# Side-chain replacements in a nanobody against Arabidopsis SKP1-like protein 7

The target is SKP1-like protein 7 from Arabidopsis thaliana: MSTKKIMLKSSDGKMFEIEEETARQCQTIAHMIEAECTDNVIPVSNVTSEILEMVIEYCNKHHVDAANPCSDEDLKKWDKEFMEKDQYTIFHLMNAAYDLHIKSLLALAYQTVADMVNDNKWAFE

The starting binder is a nanobody (VHH) of 115 residues: QLQLVESGGGLVQAGGSMRLSCAASRNINNFLVGWHRQAPGKQRELVAKILFHFRNYADSVKGRFTISRDNTKNTVYLQMNSLKVEDTAVYYCAAKDLKSGRSYWGQGTQVTVSS

Computed backbone of the complex, before any changes:
């Protein structure tokens, strides 16, 4: 099946091809598509390629596929494993989710960072 | 590589208010920043910390102190209200680079609360 693809350009200039339906999970990108920004290259100027790759991975996993639906338990387990990243990466994922208006990723990252801040193990040495 | 300078301390009457500033020599938007205090004869204790927009406070200051930041000025603040004599201490700003794990400390500013 042929599906429409779009190109995302990270802040450091790298290009990522993604299904248009998956990209529409980003409210900002969906607005640009609806406004007929027709170059098929959507700049994501505040997100590095490393972080954008992770955002795309999240969006691909959370894209509903009627042929292969994923259970809520499977997604929760995947999300937990997805957040097994260093604190710097989680912080940047949260920033990216906020800037791109990806509500589910923002909520997930928000809770992860909140837990880090409330954890007494974050000591100043 | 990173310098932190506290200011705003001094003498204040019990029940009064005071705002401390921690000016950083460069961008600290991705740093965990905390205010600590050390009273005479006591161990240094964390008072408040901030990462991005998430804040956490010691129980002894909840509802009275507010930590905030101005990223355009590379500055973190501690607003201290309803001050008590037991809040008397040297207050220290610290910043931890989450990427390297390295922490940086300021020299401290004295806060004295008189009855």
């Amino acid at each position: 099946m042929s599906t429409k693809k779009i190109m995302l350009k990270s802040s450091d200039g790298k290009m990522f091809e993604i299904e248009e339906e998956t990209a529409r999970q980003c409210q900002t990108i969906a607005h640009m598509i609806e406004a007929e920004c027709t170059d098929n290259v959507i700049p994501v100027s505040n997100v590095t390629s490393e972080i954008l790759e992770m955002v795309i991975e999240y969006c691909n996993k959370h894209h509903v596929d009627a042929a292969n639906p994923c259970s809520d338990e499977d997604l929760k387990k995947w999300d937990k494993e997805f957040m097994e990243k260093d604190q710097y990466t989680i912080f940047h994922l949260m920033n990216a989710a906020y800037d791109l208006h990806i509500k589910s990723l923002l909520a997930l990252a928000y809770q992860t960072v909140a837990d880090m801040v409330n954890d007494n193990k974050w000591a100043f040495e | 590589q990173l310098q932190l300078v506290e200011s705003g301390g001094g003498l204040v009457q019990a029940g009064g208010s005071m705002r401390l500033s921690c000016a950083a020599s460069r961008n600290i938007n991705n740093f965990l920043v905390g205010w600590h205090r050390q009273a005479p004869g006591k161990q240094r204790e964390l008072v408040a910390k901030i990462l991005f927009h998430f804040r956490n406070y010691a129980d002894s200051v909840k509802g009275r102190f507010t930590i905030s930041r101005d990223n355009t000025k590379n500055t973190v603040y501690l607003q201290m209200n309803s001050l008590k004599v037991e809040d008397t201490a040297v207050y220290y700003c610290a910043a931890k680079d989450l990427k390297s794990g390295r922490s940086y400390w300021g020299q401290g500013t004295q806060v004295t609360v008189s009855s």

The site lies toward the target's C terminus. Helices supply Q87, Y88, F91, H92, M94, Y110, V113, A114, M116, V117 and N118, and the loop after them supplies D119, N120, W122, A123, F124 and E125. Both chains are numbered sequentially, without an antibody numbering scheme.

Every structure and outcome here is computed, and none comes from an assay. Each round compares a variant with the parent sequence, meaning the best design up to that point.

## Round 1: V33F and N56Q

Set against the parent sequence, the V33F/N56Q variant is predicted to be a roughly equivalent binder. The first replacement puts an aromatic ring into CDR1, and the second lengthens an amide side chain in CDR2. Neither design can be placed reliably on the target, so there are no contacts to interpret. The starting design remains the parent.

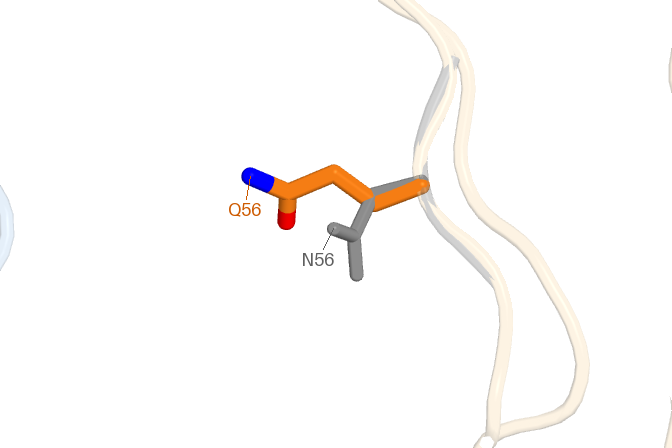
Binder N56Q is shown with the old binder laid onto the new pose, the old side chain gray and the new one orange; target residues are blue in close-ups, but none is near enough to draw here. The close-ups each come from a single predicted structure, whose polar contacts are dashed; the discussion ignores those that don't recur across predictions.

## Round 2: K49N and K96Y

The K49N/K96Y variant is expected to show weaker binding than the parent sequence, though with some doubt. The binder gives up positive charges in CDR2 and CDR3, taking an amide and a phenol in their place. Its position on the target stays uncertain, so contacts cannot explain the result. Neither replacement is kept.

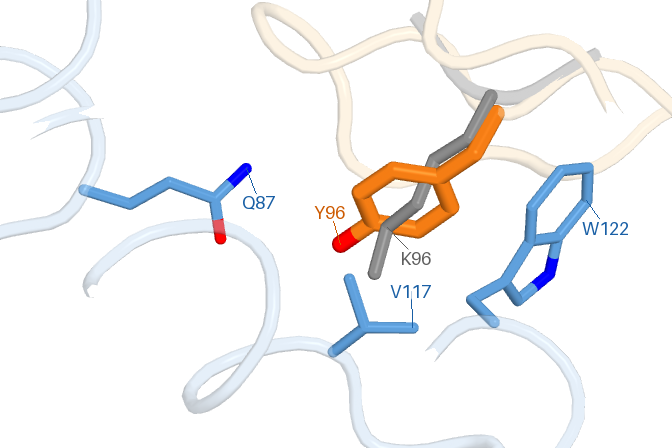
Binder K96Y is shown with target Q87, V117 and W122, with the old binder laid onto the new pose.

## Round 3: H53M and K96I

The H53M/K96I variant's predicted binding underperforms that of the parent sequence. Both replacements trade a polar side chain for a hydrophobic one, in CDR2 and CDR3 respectively. The extra nonpolar surface produces no dependable binding mode, and both are dropped.

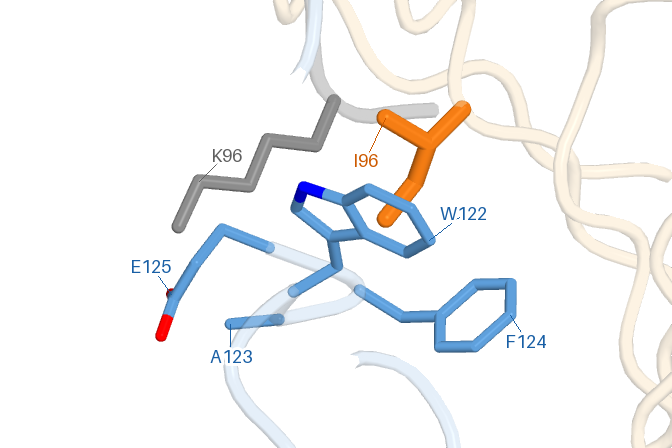
Binder K96I is shown with target W122, A123, F124 and E125.

## Round 4: L32I and N56Q

Compared with the parent sequence, the L32I/N56Q variant is modelled as probably a weaker binder. L32I moves a branch point closer to the CDR1 backbone. N56Q, in CDR2, is also part of the neutral pair in round 1, which hints that L32I is the less welcome change, but there is no trustworthy geometry to confirm this. The parent is unchanged.

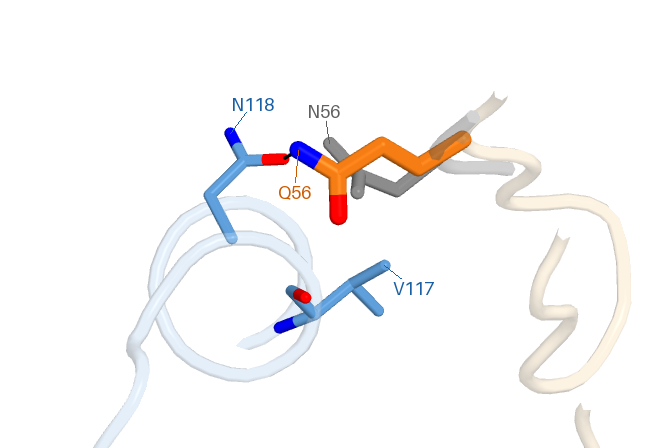
Binder N56Q is shown with target V117 and N118.

## Round 5: F54I and A94W

The F54I/A94W variant is expected to bind more weakly than the parent sequence. A CDR2 ring becomes a smaller, branched side chain, while a methyl group at the base of CDR3 becomes a bulky indole. The complex remains poorly defined, and the loss cannot be assigned to either replacement. The pair is discarded.

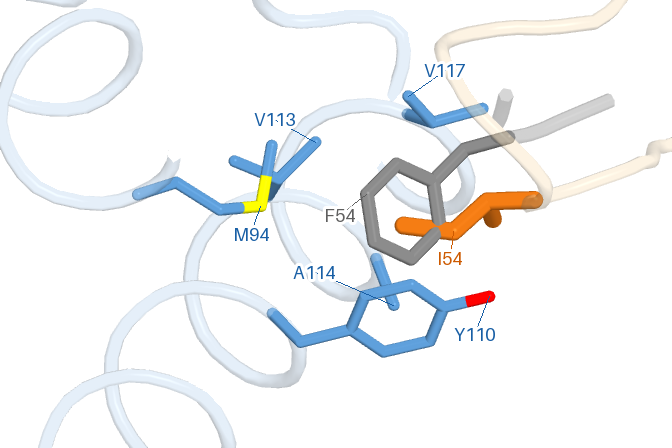
Binder F54I is shown with target M94, Y110, V113, A114 and V117.

## Round 6: A94F and K99Y

The A94F/K99Y variant's computed binding falls short of the parent sequence's. Both replacements add aromatic rings to CDR3, and the binder still finds no settled orientation. Large rings at binder position 94 have now accompanied two losses, which suggests limited room there, although neither is tested alone. The starting design stays as parent.

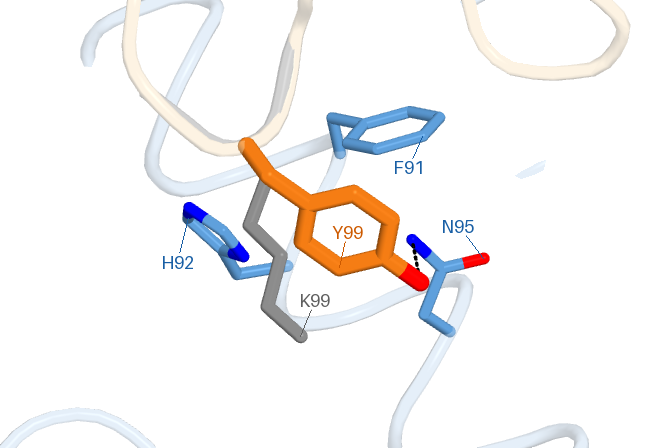
Binder K99Y is shown with target F91, H92 and N95, with the old binder laid onto the new pose.

## Round 7: N30E and F54I

Set against the parent sequence, the N30E/F54I variant is predicted to be a stronger binder. For the first time, the nanobody takes up a well-defined position. In CDR1, E30 lies against target Y88, F91 and H92 and forms a hydrogen bond with H92. In CDR2, I54 nestles among target Y110, V113, A114 and V117.

Both pairings make chemical sense: a carboxylate can accept a hydrogen bond from histidine, and isoleucine complements a nonpolar helix face. F54I also appears in the losing variant of round 5, so the accompanying replacement matters. A94W may hurt there, N30E may help here, or both. This variant becomes the parent.

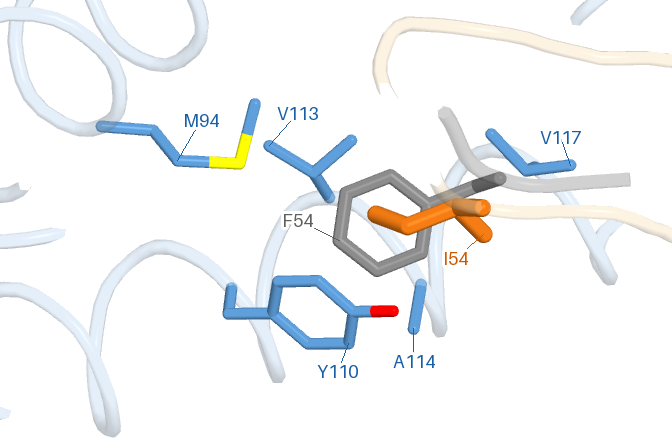
Binder F54I is shown with target M94, Y110, V113, A114 and V117.

## Round 8: L51W and A95W

The L51W/A95W variant is expected to show far weaker binding than the parent sequence. In the parent, L51 of CDR2 sits among target F91, V113, V117 and W122, where the helices and the loop come together. A95 of CDR3 only grazes target F124.

With the two tryptophans, the defined binding mode disappears. A plausible reading is that an indole overfills the space that leucine occupies, though W95 could also disturb CDR3. Neither is retained.

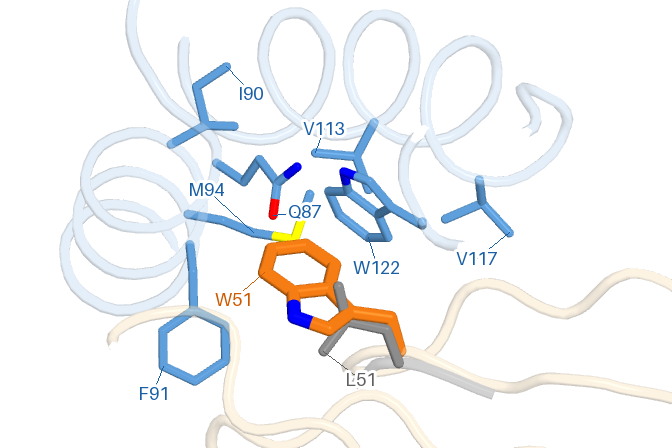
Binder L51W is shown with target Q87, I90, F91, M94, V113, V117 and W122.

## Round 9: F52A and H53D

The F52A/H53D variant's predicted binding outperforms that of the parent sequence. Both positions lie in CDR2. Binder F52 rests against target F91 and M94, which A52 hardly reaches. H53 has no consistent partner, whereas D53 makes light contact with target Y110.

The contacts do not readily explain the gain, since hydrophobic contact is given up. The smaller residue may let CDR2 settle more comfortably, or aspartate may suit the nearby tyrosine hydroxyl. Both replacements are carried forward.

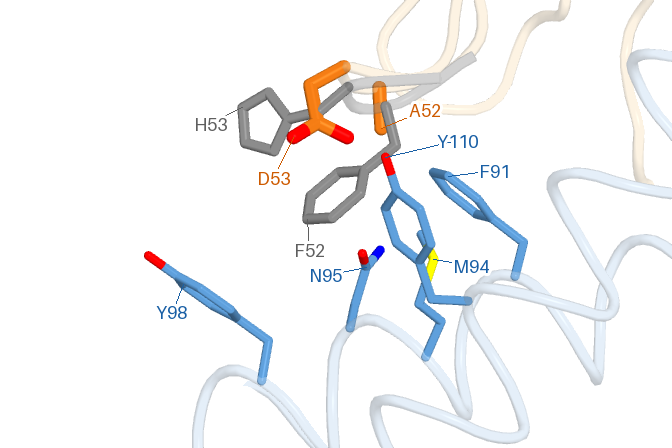
Binder F52A and H53D are shown with target F91, M94, N95, Y98 and Y110.

## Round 10: V33M and N56D

Relative to the parent sequence, the V33M/N56D variant is modelled as a stronger binder. In CDR1, M33 only brushes target F124, as valine does. In CDR2, the hydrogen bond from N56 to target N118 gives way to simple contact between D56 and the same residue. Nearby, binder D53 now lies more fully against target Y110.

The benefit may therefore be indirect, arising from a small adjustment of CDR2, but the two replacements cannot be separated. Both enter the parent.

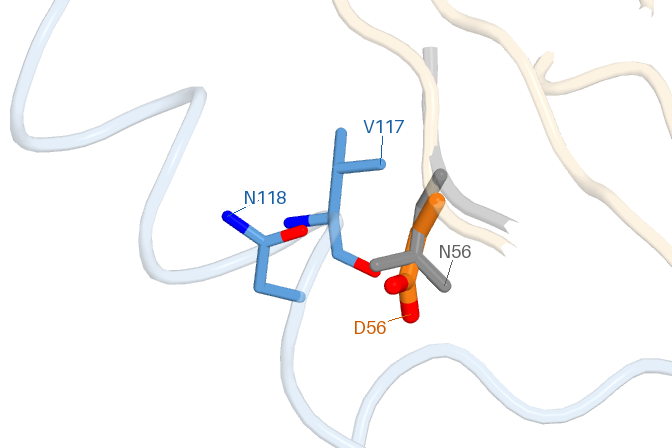
Binder N56D is shown with target V117 and N118.

## Round 11: L32S and K49T

The L32S/K49T variant is expected to bind far more weakly than the parent sequence. In CDR1, L32 contacts both target W122 and F124, while serine keeps only W122. In CDR2, K49 hydrogen-bonds to the backbone of target V117 and D119 and lies along V117 and F124. Threonine loses those bonds and retains only glancing contact.

The changes spread: binder L46, D53 and D56 lose their close contacts with target F124, Y110 and N118 respectively, although binder K96 gains one with target W122. The shorter side chains probably lack the reach and nonpolar surface to hold the target's loop. The pair is rejected.

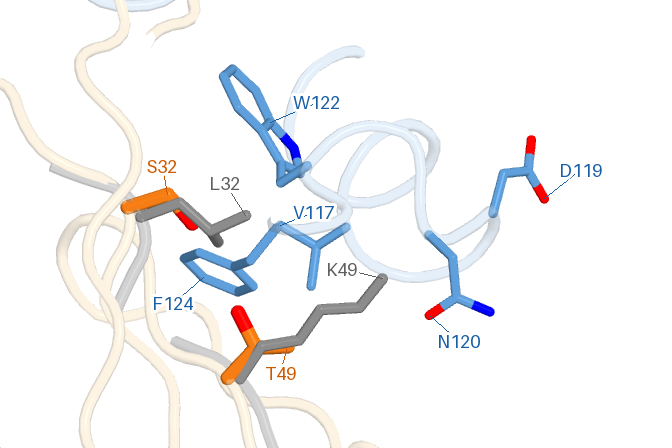
Binder K49T and L32S are shown with target V117, D119, N120, W122 and F124.

## Round 12: D56T and L98N

The D56T/L98N variant's computed binding falls far below that of the parent sequence. In CDR3, L98 contacts target Q87, Y88, F91 and W122. Asparagine keeps Q87 and W122, along with the bond from its own backbone to Q87, but loses Y88 and F91. In CDR2, T56 forms a hydrogen bond with target N118, where D56 makes simple contact.

Elsewhere, binder E30 shifts from target Y88 to F91, and binder K49 trades its bond to the target's D119 backbone for one to N120. Binder D53 loses a hydrogen bond to target Y110, and binder K96 gains contact with target W122. A polar amide facing aromatic rings is a likely source of the loss, though D56T may share in it. The parent stands.

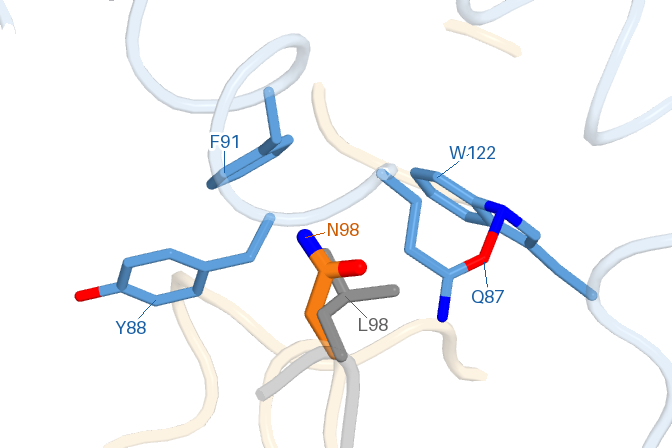
Binder L98N is shown with target Q87, Y88, F91 and W122.

## Round 13: D56Y and G101Q

Set against the parent sequence, the D56Y/G101Q variant is predicted to be a slightly stronger binder. Binder Y56 preserves the contact with target N118 and is long enough to add a hydrogen bond to N120. In CDR3, Q101 skims target Q87 and W122, where glycine has no lasting contact.

In exchange, binder E30 loses contact with target Y88, and the backbone of binder L98 loses its bond to target Q87. This trade may be why the gain is small. Both replacements are kept.

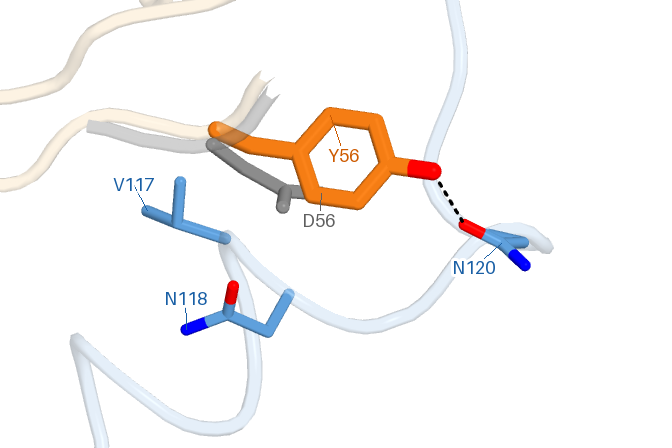
Binder D56Y is shown with target V117, N118 and N120.

## Round 14: I54Y and L98E

The I54Y/L98E variant is expected to show much weaker binding than the parent sequence. Two hydrophobic contacts change at once: binder I54 against target Y110, V113, A114 and V117, and binder L98 against target Y88, F91 and W122. Afterward, the binder can no longer be placed with confidence.

Tyrosine may be too bulky for the helix face, and burying a glutamate among aromatic rings is generally costly. Either could account for the result, and neither is adopted.

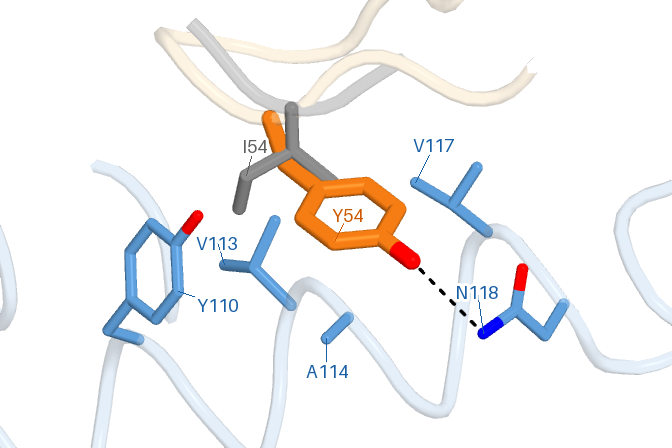
Binder I54Y is shown with target Y110, V113, A114, V117 and N118.

## Round 15: L98V and S103N

The L98V/S103N variant's predicted binding greatly underperforms that of the parent sequence. Both positions are in CDR3. V98 still meets target Y88, F91 and W122, as leucine does. S103 fits against target F124 and E125 and bonds to the E125 backbone, whereas N103 lacks that bond and makes only faint contact with both.

Binder E30 also loses its bond to target H92, and binder K49 loses its hold on target F124 and the D119 backbone. New interactions of binder E30, K49 and K96 with target F91, N120 and A123 respectively do not appear to compensate. Asparagine may displace the target's tail, or the shorter valine may shift the whole binder. The parent is retained.

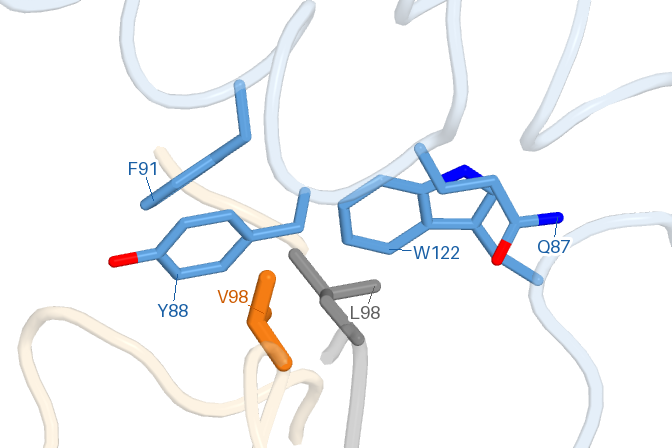
Binder L98V is shown with target Q87, Y88, F91 and W122.

## The design with N30E, V33M, F52A, H53D, F54I, N56Y and G101Q

The best design overall is the variant from round 13: QLQLVESGGGLVQAGGSMRLSCAASRNINEFLMGWHRQAPGKQRELVAKILADIRYYADSVKGRFTISRDNTKNTVYLQMNSLKVEDTAVYYCAAKDLKSQRSYWGQGTQVTVSS

It accumulates the replacements of rounds 7, 9, 10 and 13, with position 56 passing through aspartate to tyrosine. Its predicted binding is far stronger than that of the starting design, and its interface is modelled with confidence.

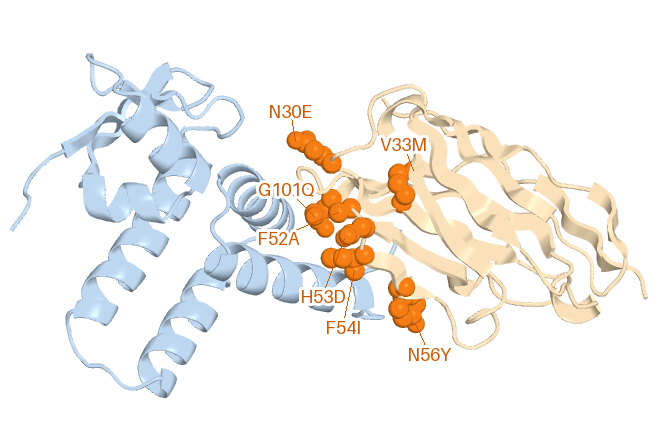
The whole final complex is shown with the target pale blue, the binder pale orange and the side chains that differ from the start as orange spheres.

## What this target wants from a binder

On the target's helices, the predictions favor medium-sized aliphatic side chains. Binder L51 sits among target F91, V113, V117 and W122, binder I54 covers the face from target Y110 to V117, and binder L98 meets target Y88, F91 and W122. Around these, binder E30, D53 and Y56 supply hydrogen bonds to target H92, Y110 and N120 respectively. Alanine suffices at binder position 52, at least alongside D53.

On the target's terminal loop, the predictions favor enclosing the aromatic rings and bonding to the backbone. Target F124 is surrounded by binder L32, K49, A94, K96 and S103, together with framework residues H36, L46 and W105. The long side chain of binder K49 reaches the backbone of target V117, D119 and W122. Binder K96 bonds to the backbone of target A123, and binder S103 and W105 to that of target E125.

Because the replacements come in pairs, the cautions about individual binder positions are inferences. The predictions disfavor variants with large rings at 51, 94 or 95, tyrosine at 54, short polar residues at 32 and 49, a hydrophobic residue at 96, or asparagine at 103. Every variant that gives up L98, whether for a polar, charged or smaller aliphatic residue, is predicted to bind far more weakly.